The starting design was a 64-residue minibinder, two helices and a C-terminal loop, set against a bacterial thioredoxin domain-containing protein.

Target sequence: MRDRYLLTLLALPIVAGCSPRTPDRAEAAPPAETGLPPAVLRNRLRGVMLGTPQAKPDILLTTVDGAPFSLRDDTRGYLTLLFFGYTHCPDVCPVHVANISKVMKTLPDEISSRIRFVFVTTDPERDTPERLKGWLSGFHPAFIGVTGTPEQIKQAQIAAGLLPAGKEVVESTAPEAYLVSHAAQVIAFTSDDLAHIVYPFGIRQQDWANDLPILVGGWPQ

Starting binder sequence: QLEEDFKKFMKYLQQYKAVMKRYFEAKDKGLSEEEEDKFYDKFSYLNRKMAPYYELFPEYFFYF

Folding the sequences together gives this model.
Amino acid sequence: MRDRYLLTLLALPIVAGCSPRTPDRAEAAPPAETGLPPAVLRNRLRGVMLGTPQAKPDILLTTVDGAPFSLRDDTRGYLTLLFFGYTHCPDVCPVHVANISKVMKTLPDEISSRIRFVFVTTDPERDTPERLKGWLSGFHPAFIGVTGTPEQIKQAQIAAGLLPAGKEVVESTAPEAYLVSHAAQVIAFTSDDLAHIVYPFGIRQQDWANDLPILVGGWPQ
Amino acid sequence: QLEEDFKKFMKYLQQYKAVMKRYFEAKDKGLSEEEEDKFYDKFSYLNRKMAPYYELFPEYFFYF
Repeated sequence: MRDRYLLTLLALPIVAGCSPRTPDRAEAAPPAETGLPPAVLRNRLRGVMLGTPQAKPDILLTTVDGAPFSLRDDTRGYLTLLFFGYTHCPDVCPVHVANISKVMKTLPDEISSRIRFVFVTTDPERDTPERLKGWLSGFHPAFIGVTGTPEQIKQAQIAAGLLPAGKEVVESTAPEAYLVSHAAQVIAFTSDDLAHIVYPFGIRQQDWANDLPILVGGWPQ
Repeated sequence: QLEEDFKKFMKYLQQYKAVMKRYFEAKDKGLSEEEEDKFYDKFSYLNRKMAPYYELFPEYFFYF
């Protein structure tokens, strides 16, 4: 717990009572991993830092269980990893998701419980709620599958600062065989609801294992 | 200067896409841990070279 009590304790506690008070709010992320200066912690991060942090967008969609989903409200206070992909992706999506899943399974529960991975389908026509749910559960039970209408998903990508996905017809004998172009980065929103860092394809499991515990502690400032 | 930056970015992006294609072709055949690590060294290098352009040319970034 870093600064919350410092904000309130700028008013010195003059209580000489017999009633100890513990200002017990939702426990903040663990202290900085080593107590190092913020600049040193930022220098250890292995993602791509943004010069201008992006606000967590007001994305309103539907979970694979049919529940309303609000990116801001349902992930408030968490390290939120946002990824747009689709289950028929032959390459990038399953590798990203598998790498994150493996790292989440090896992290201590007090770290992994503070992380939300949100997978928004870019291909709702083929990624039915049942298919997306089944596919994600094969990686990790806590991964959040999210869908919507094509227009809602397009607007969600724009709100996240991304170009909308598009279908690409591939050379194939099957007329329903298509790829979906999409941004391949994972966007990381720290507990301040800002994305200071993004993770393109090519991030190692050990890089995720290095960065996630740092980011869970809040953006190093 | 912006035009020159775009040419540099596209050069690295083309290399990145080419390395990704080779990676997935090799992954289908099975990769040793050492071979996979060499691919990830290339990804790390190229991601570092493209990073300055990430916010300048977002419409070209990381589409497959």

Helix 1 of the binder lay against target F201 and reached D91, V92 and V95. Helix 2 ran from target R204 and N99, past P200, to V48 and L50. The binder's aromatic tail rested along target L163 and H182 to Q185. All structures and binding changes here came from a computational model assessing predicted interfaces, and none was measured.

## Trial 1

F39→L + F43→L was predicted to bind far more weakly than the start. Binder position 39 had no steady contact either way, and L43 still lay against target F201 and G202. Nearby, however, binder D37 and Y40 lost hydrogen bonds to target R204 and N99. The larger rings may have helped position helix 2.

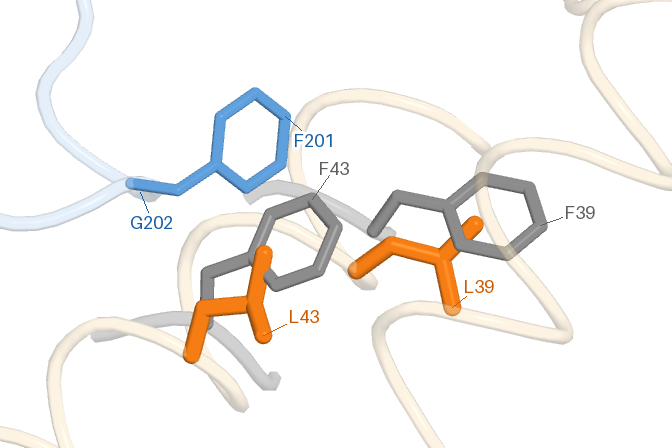
F43→L and F39→L near target F201 and G202, with old side chains gray, new ones orange and target residues blue. The close-ups each come from a single predicted structure, whose polar contacts are dashed; the discussion ignores those that don't recur across predictions.

## Trial 2

E59→A + Y63→R was predicted to be harmless, ranking about level with the start, which remained the incumbent. Both binder positions still touched target L163. R63 gave up the tyrosine's hydrogen bond to the L163 backbone and its packing on H182 and A183, but bonded to target S181, perhaps an even exchange.

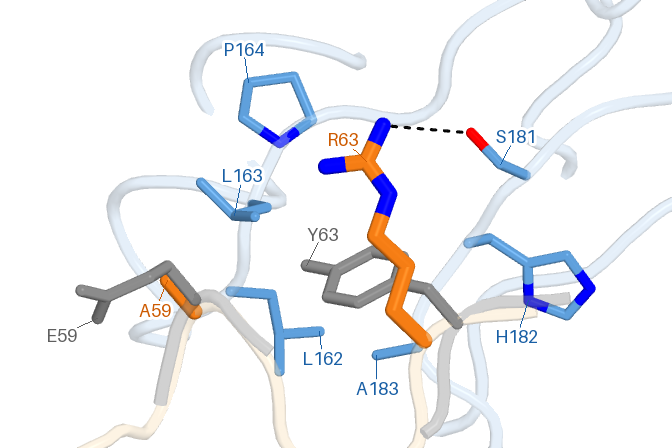
Y63→R and E59→A beside target L163, S181, H182 and A183.

## Trial 3

F24→I + S44→G ranked lower. Binder F24 had spanned target D91, V92, V95 and F201, whereas the shorter isoleucine reached only D91. G44 lost serine's slight contact with target G202 and R204. Reduced hydrophobic cover or glycine's tendency to loosen a helix could have been responsible.

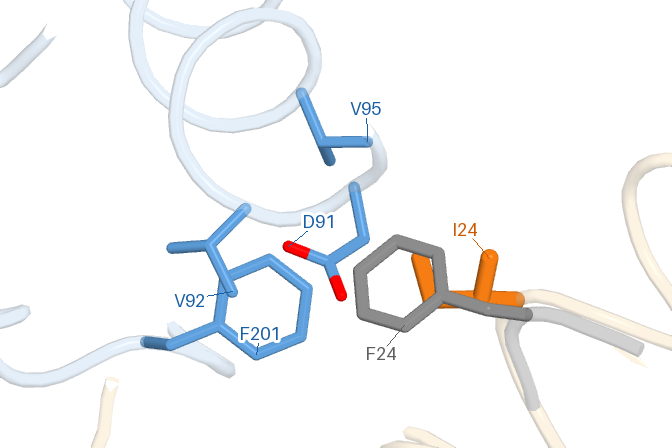
F24→I facing target D91, V92, V95 and F201.

## Trial 4

M20→R + K27→G + E55→R was expected to be a much weaker binder. R20 kept target F201 and added V92, but brought a charge into nonpolar surroundings. G27 lost target V95. R55 traded glutamate's contacts with target L50, G51 and T52 for a hydrogen bond to target Q54. Binder Y40 also lost its bond to N99, and F64 its packing, so the damage looked widespread.

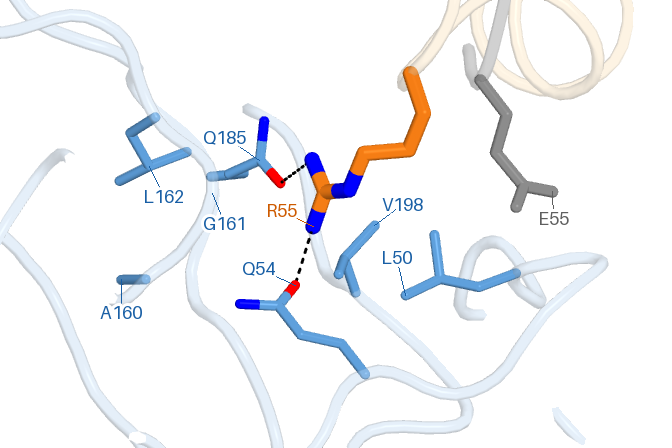
E55→R near target L50 and Q54.

## Trial 5

F24→V + N47→D + F62→L ranked far lower, and the model could not place the binder reliably. In the incumbent, F24 had covered the target patch around V92, N47 had bonded to the backbone of target F201, and F62 had lain against target Q185 and P200. Two rings had shrunk, and aspartate cannot donate a hydrogen bond as asparagine does. Any of these changes might have mattered.

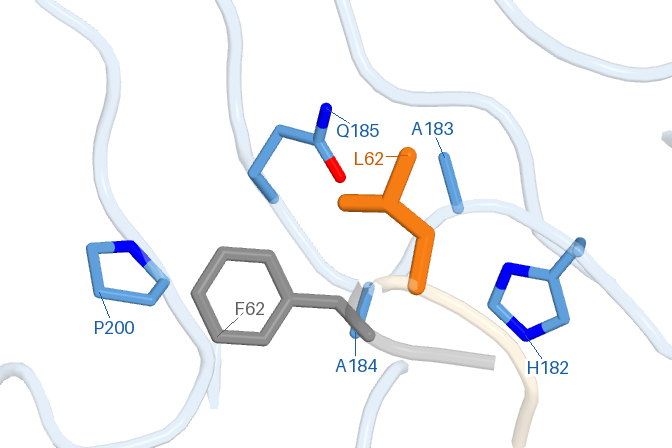
F62→L beside target A184, Q185 and P200.

## Trial 6

D41→Q + Y63→F was expected to hurt. Neutral Q41 lost the salt bridge to target R204, and binder D37 let go of that arginine too. F63 left target L163 for a backbone bond with H182 and packing on A184. Since the L163 hydrogen bond had also gone in trial 2 without a net cost, the lost charge pairs seemed the likelier cause.

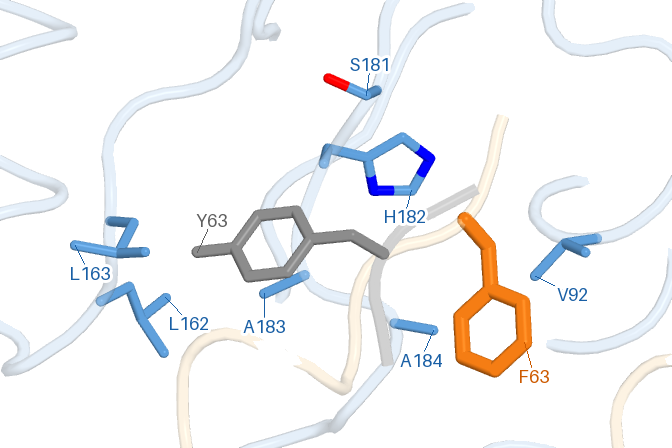
Y63→F among target L163, H182, A183 and A184.

## Trial 7

Y16→E + F43→Y + N47→P was predicted to be very harmful, and no dependable binding arrangement emerged. All three binder positions had contacted target F201, with Y16 and N47 bonding to its backbone. The edits added a charge and a hydroxyl near that nonpolar ring and put a proline inside helix 2, plausibly disturbing both site and fold.

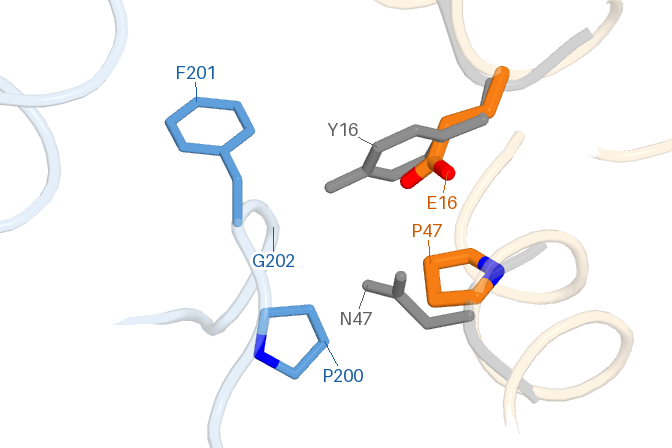
N47→P and Y16→E, laid onto the earlier design's pose, beside target P200, F201 and G202.

## Trial 8

Y23→M + F24→K ranked far below the incumbent, with the binder's placement again uncertain. Both original rings had pressed against target F201. A charged lysine probably suited that ring and the neighboring target V92 and V95 poorly, although methionine's share could not be separated out.

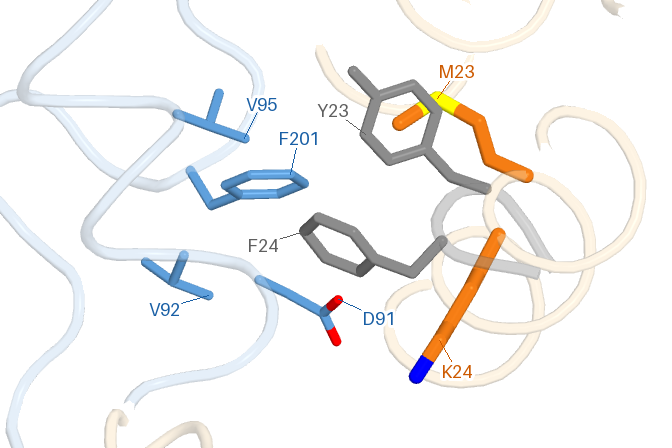
F24→K and Y23→M near target D91, V92, V95 and F201.

## Trial 9

D37→G + E55→A + Y63→V was predicted to bind more weakly. Without its carboxylate, binder position 37 only grazed target R204. A55 lost target L50 and the backbone bonds to G51 and T52, while V63 merely brushed target H182 and A183. Shorter side chains apparently loosened several separate parts of the interface.

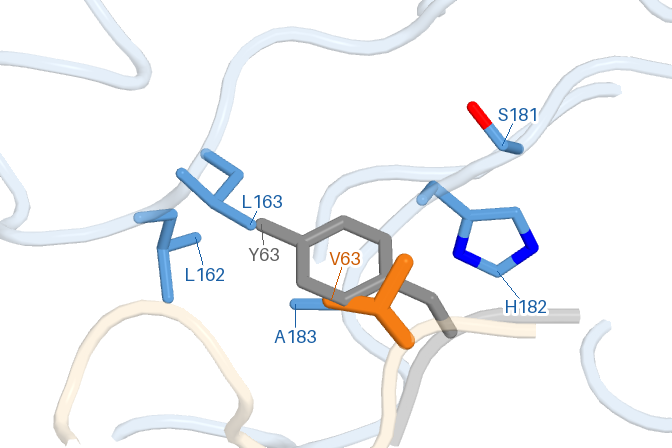
Y63→V near target L163, H182 and A183.

## Trial 10

S44→Y + E55→I was expected to be a weaker binder. Y44 hardly reached target R46, and I55, whose side chain cannot form hydrogen bonds, kept only a faint contact with target T52. Binder D37 lost its salt bridge to R204, and A51 came off target V48. The added bulk seemed to offer little in return.

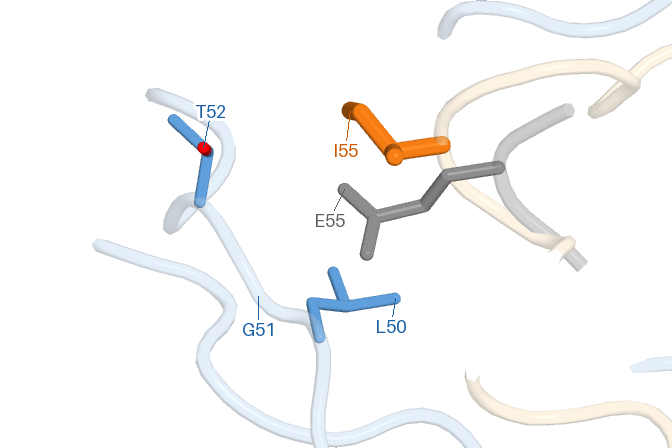
E55→I beside target L50, G51 and T52.

## Trial 11

F24→W + E59→N + F64→L ranked much lower. W24 and N59 kept their predecessors' target partners, while L64 held A184 but lost V92. Binder D37 and Y40 lost their salt bridge to R204 and hydrogen bond to N99, respectively. The larger tryptophan may have nudged the helices, but the contacts did not clearly explain so large a drop.

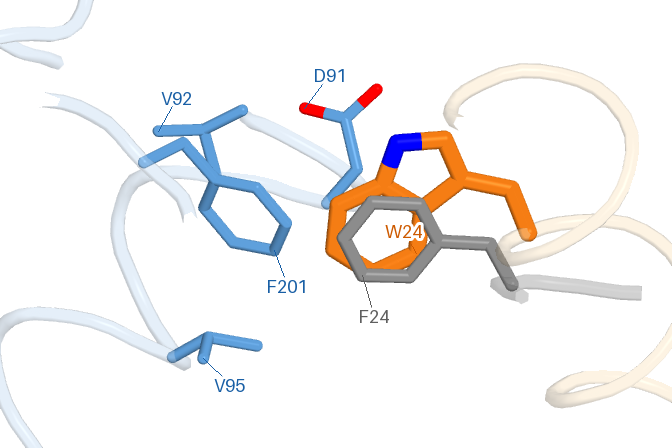
F24→W against target D91, V92, V95 and F201.

## Trial 12

Y16→F + F64→M was predicted to bind more tightly and became the incumbent. Binder F16 packed against target F201 instead of bonding to its backbone. M64 left target V92 and A184 and only skimmed residues including Y86, E168 and V180. A nonpolar ring may have suited F201 better, or methionine may have let the tail resettle; neither edit was tested alone.

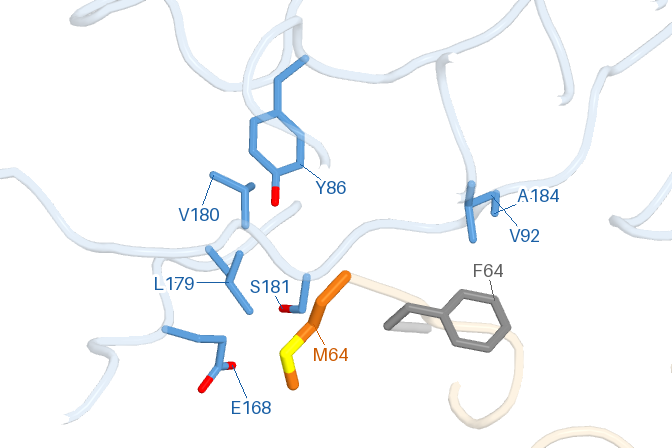
F64→M near target Y86, V92, E168, V180 and A184.

## Trial 13

Y23→F + P58→K ranked lower than the new incumbent. Binder F23 lay against target F201 as tyrosine had. P58 had made no steady contact, and K58 scarcely met target G161. The contacts explained little, though removing proline may have made the tail too flexible.

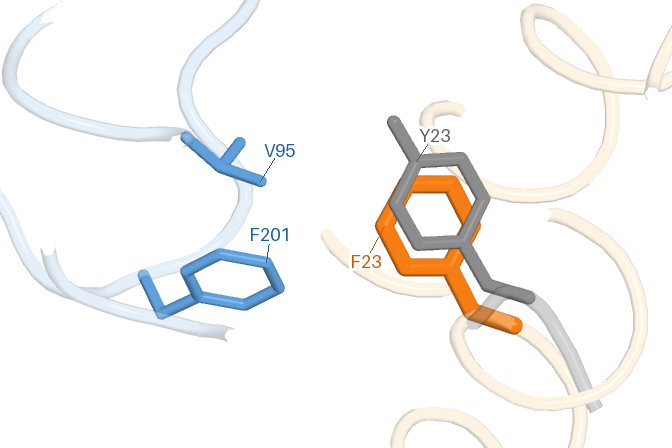
Y23→F beside target V95 and F201.

## Trial 14

Y23→F + D28→K + F61→Y was predicted to be helpful, and all three edits were carried forward. Binder F23 stayed on target F201, and position 28 had no steady contact before or after. F61 had only brushed the target, but Y61 packed against L162, A183 and Q185 and paired its backbone with A184. Binder S44 gained a hydrogen bond to target R204, P58 reached L163, and Y60 reached P200.

A better-seated tail was a plausible explanation, though no edit was isolated. With Y23→F present in both trials, this result also pointed toward P58→K as the liability in trial 13.

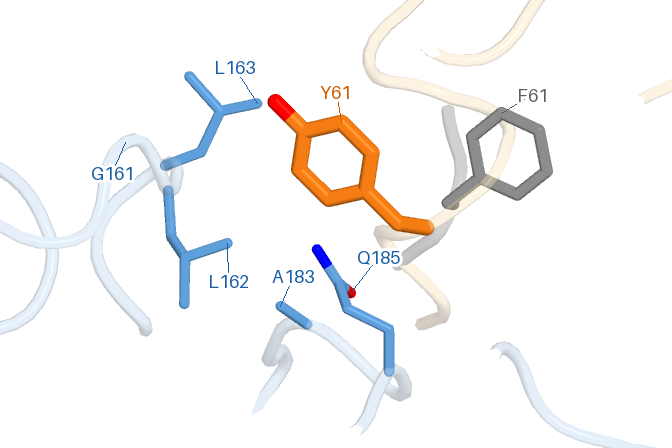
F61→Y among target L162, A183 and Q185.

## Trial 15

Y40→T + S44→Y was expected to hurt badly. Binder Y40 had bonded to target N99 and lain along G202, I203 and R204; threonine retained only packing on R204. Y44 touched target R46, R204 and D207 but lost serine's hydrogen bond. As in trial 10, tyrosine at 44 came with loss of the binder's D37 salt bridge, suggesting crowding around R204. Binder P58 also left target L163.

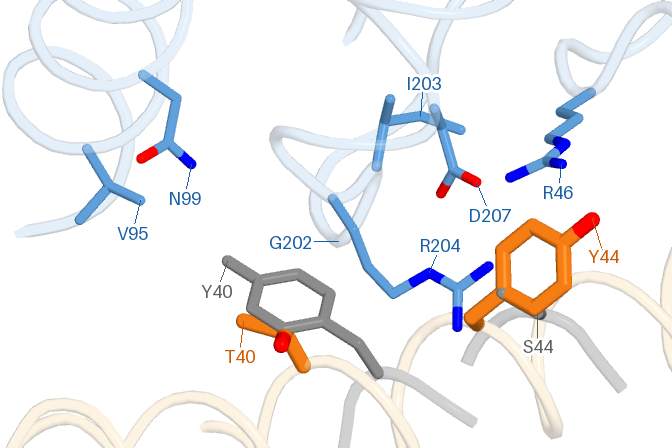
Y40→T and S44→Y near target R46, N99, G202, I203, R204 and D207.

## The resulting design

The best design came from trial 14 and carried Y16→F + Y23→F + D28→K + F61→Y + F64→M. It ranked far higher than the start, with a confidently predicted interface.

Final binder sequence: QLEEDFKKFMKYLQQFKAVMKRFFEAKKKGLSEEEEDKFYDKFSYLNRKMAPYYELFPEYYFYM

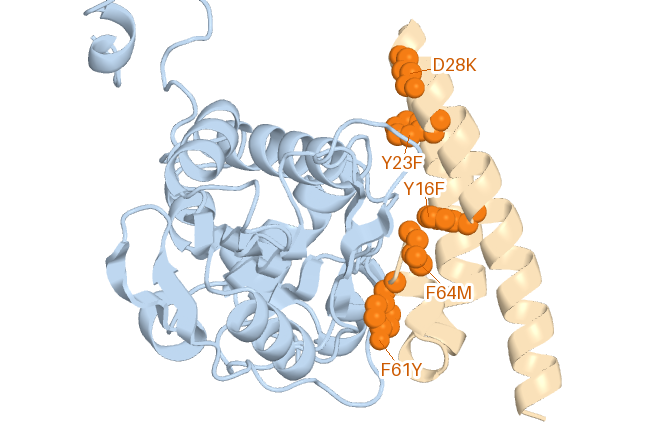
The final complex, with the target pale blue, the binder pale orange and side chains that differ from the start as orange spheres.

## What the target wanted

The predictions favored nonpolar cover around target F201, supplied by binder F16, M20, F23, F24 and F43, with N47 bonding to its backbone. Every variant that replaced F24, whether with a smaller, larger or charged residue, ranked lower, though always alongside other edits.

Around target R204, they favored acidic D37 and D41, a small polar S44, and Y40 reaching across to target N99. Farther along helix 2, binder Y54 contacted target V48, L50, V198 and Q185, and E55 bonded to the backbone of G51 and T52.

The binder's tail was more adaptable. The favored version kept P58 against target L163, set Y61 against A183 to Q185 and ended in methionine. On these predictions, the changes to avoid were charges beside target F201, loss of the acids at binder 37, 41 or 55, a small residue at 40, a bulky one at 44, and glycine or proline introduced into the helices.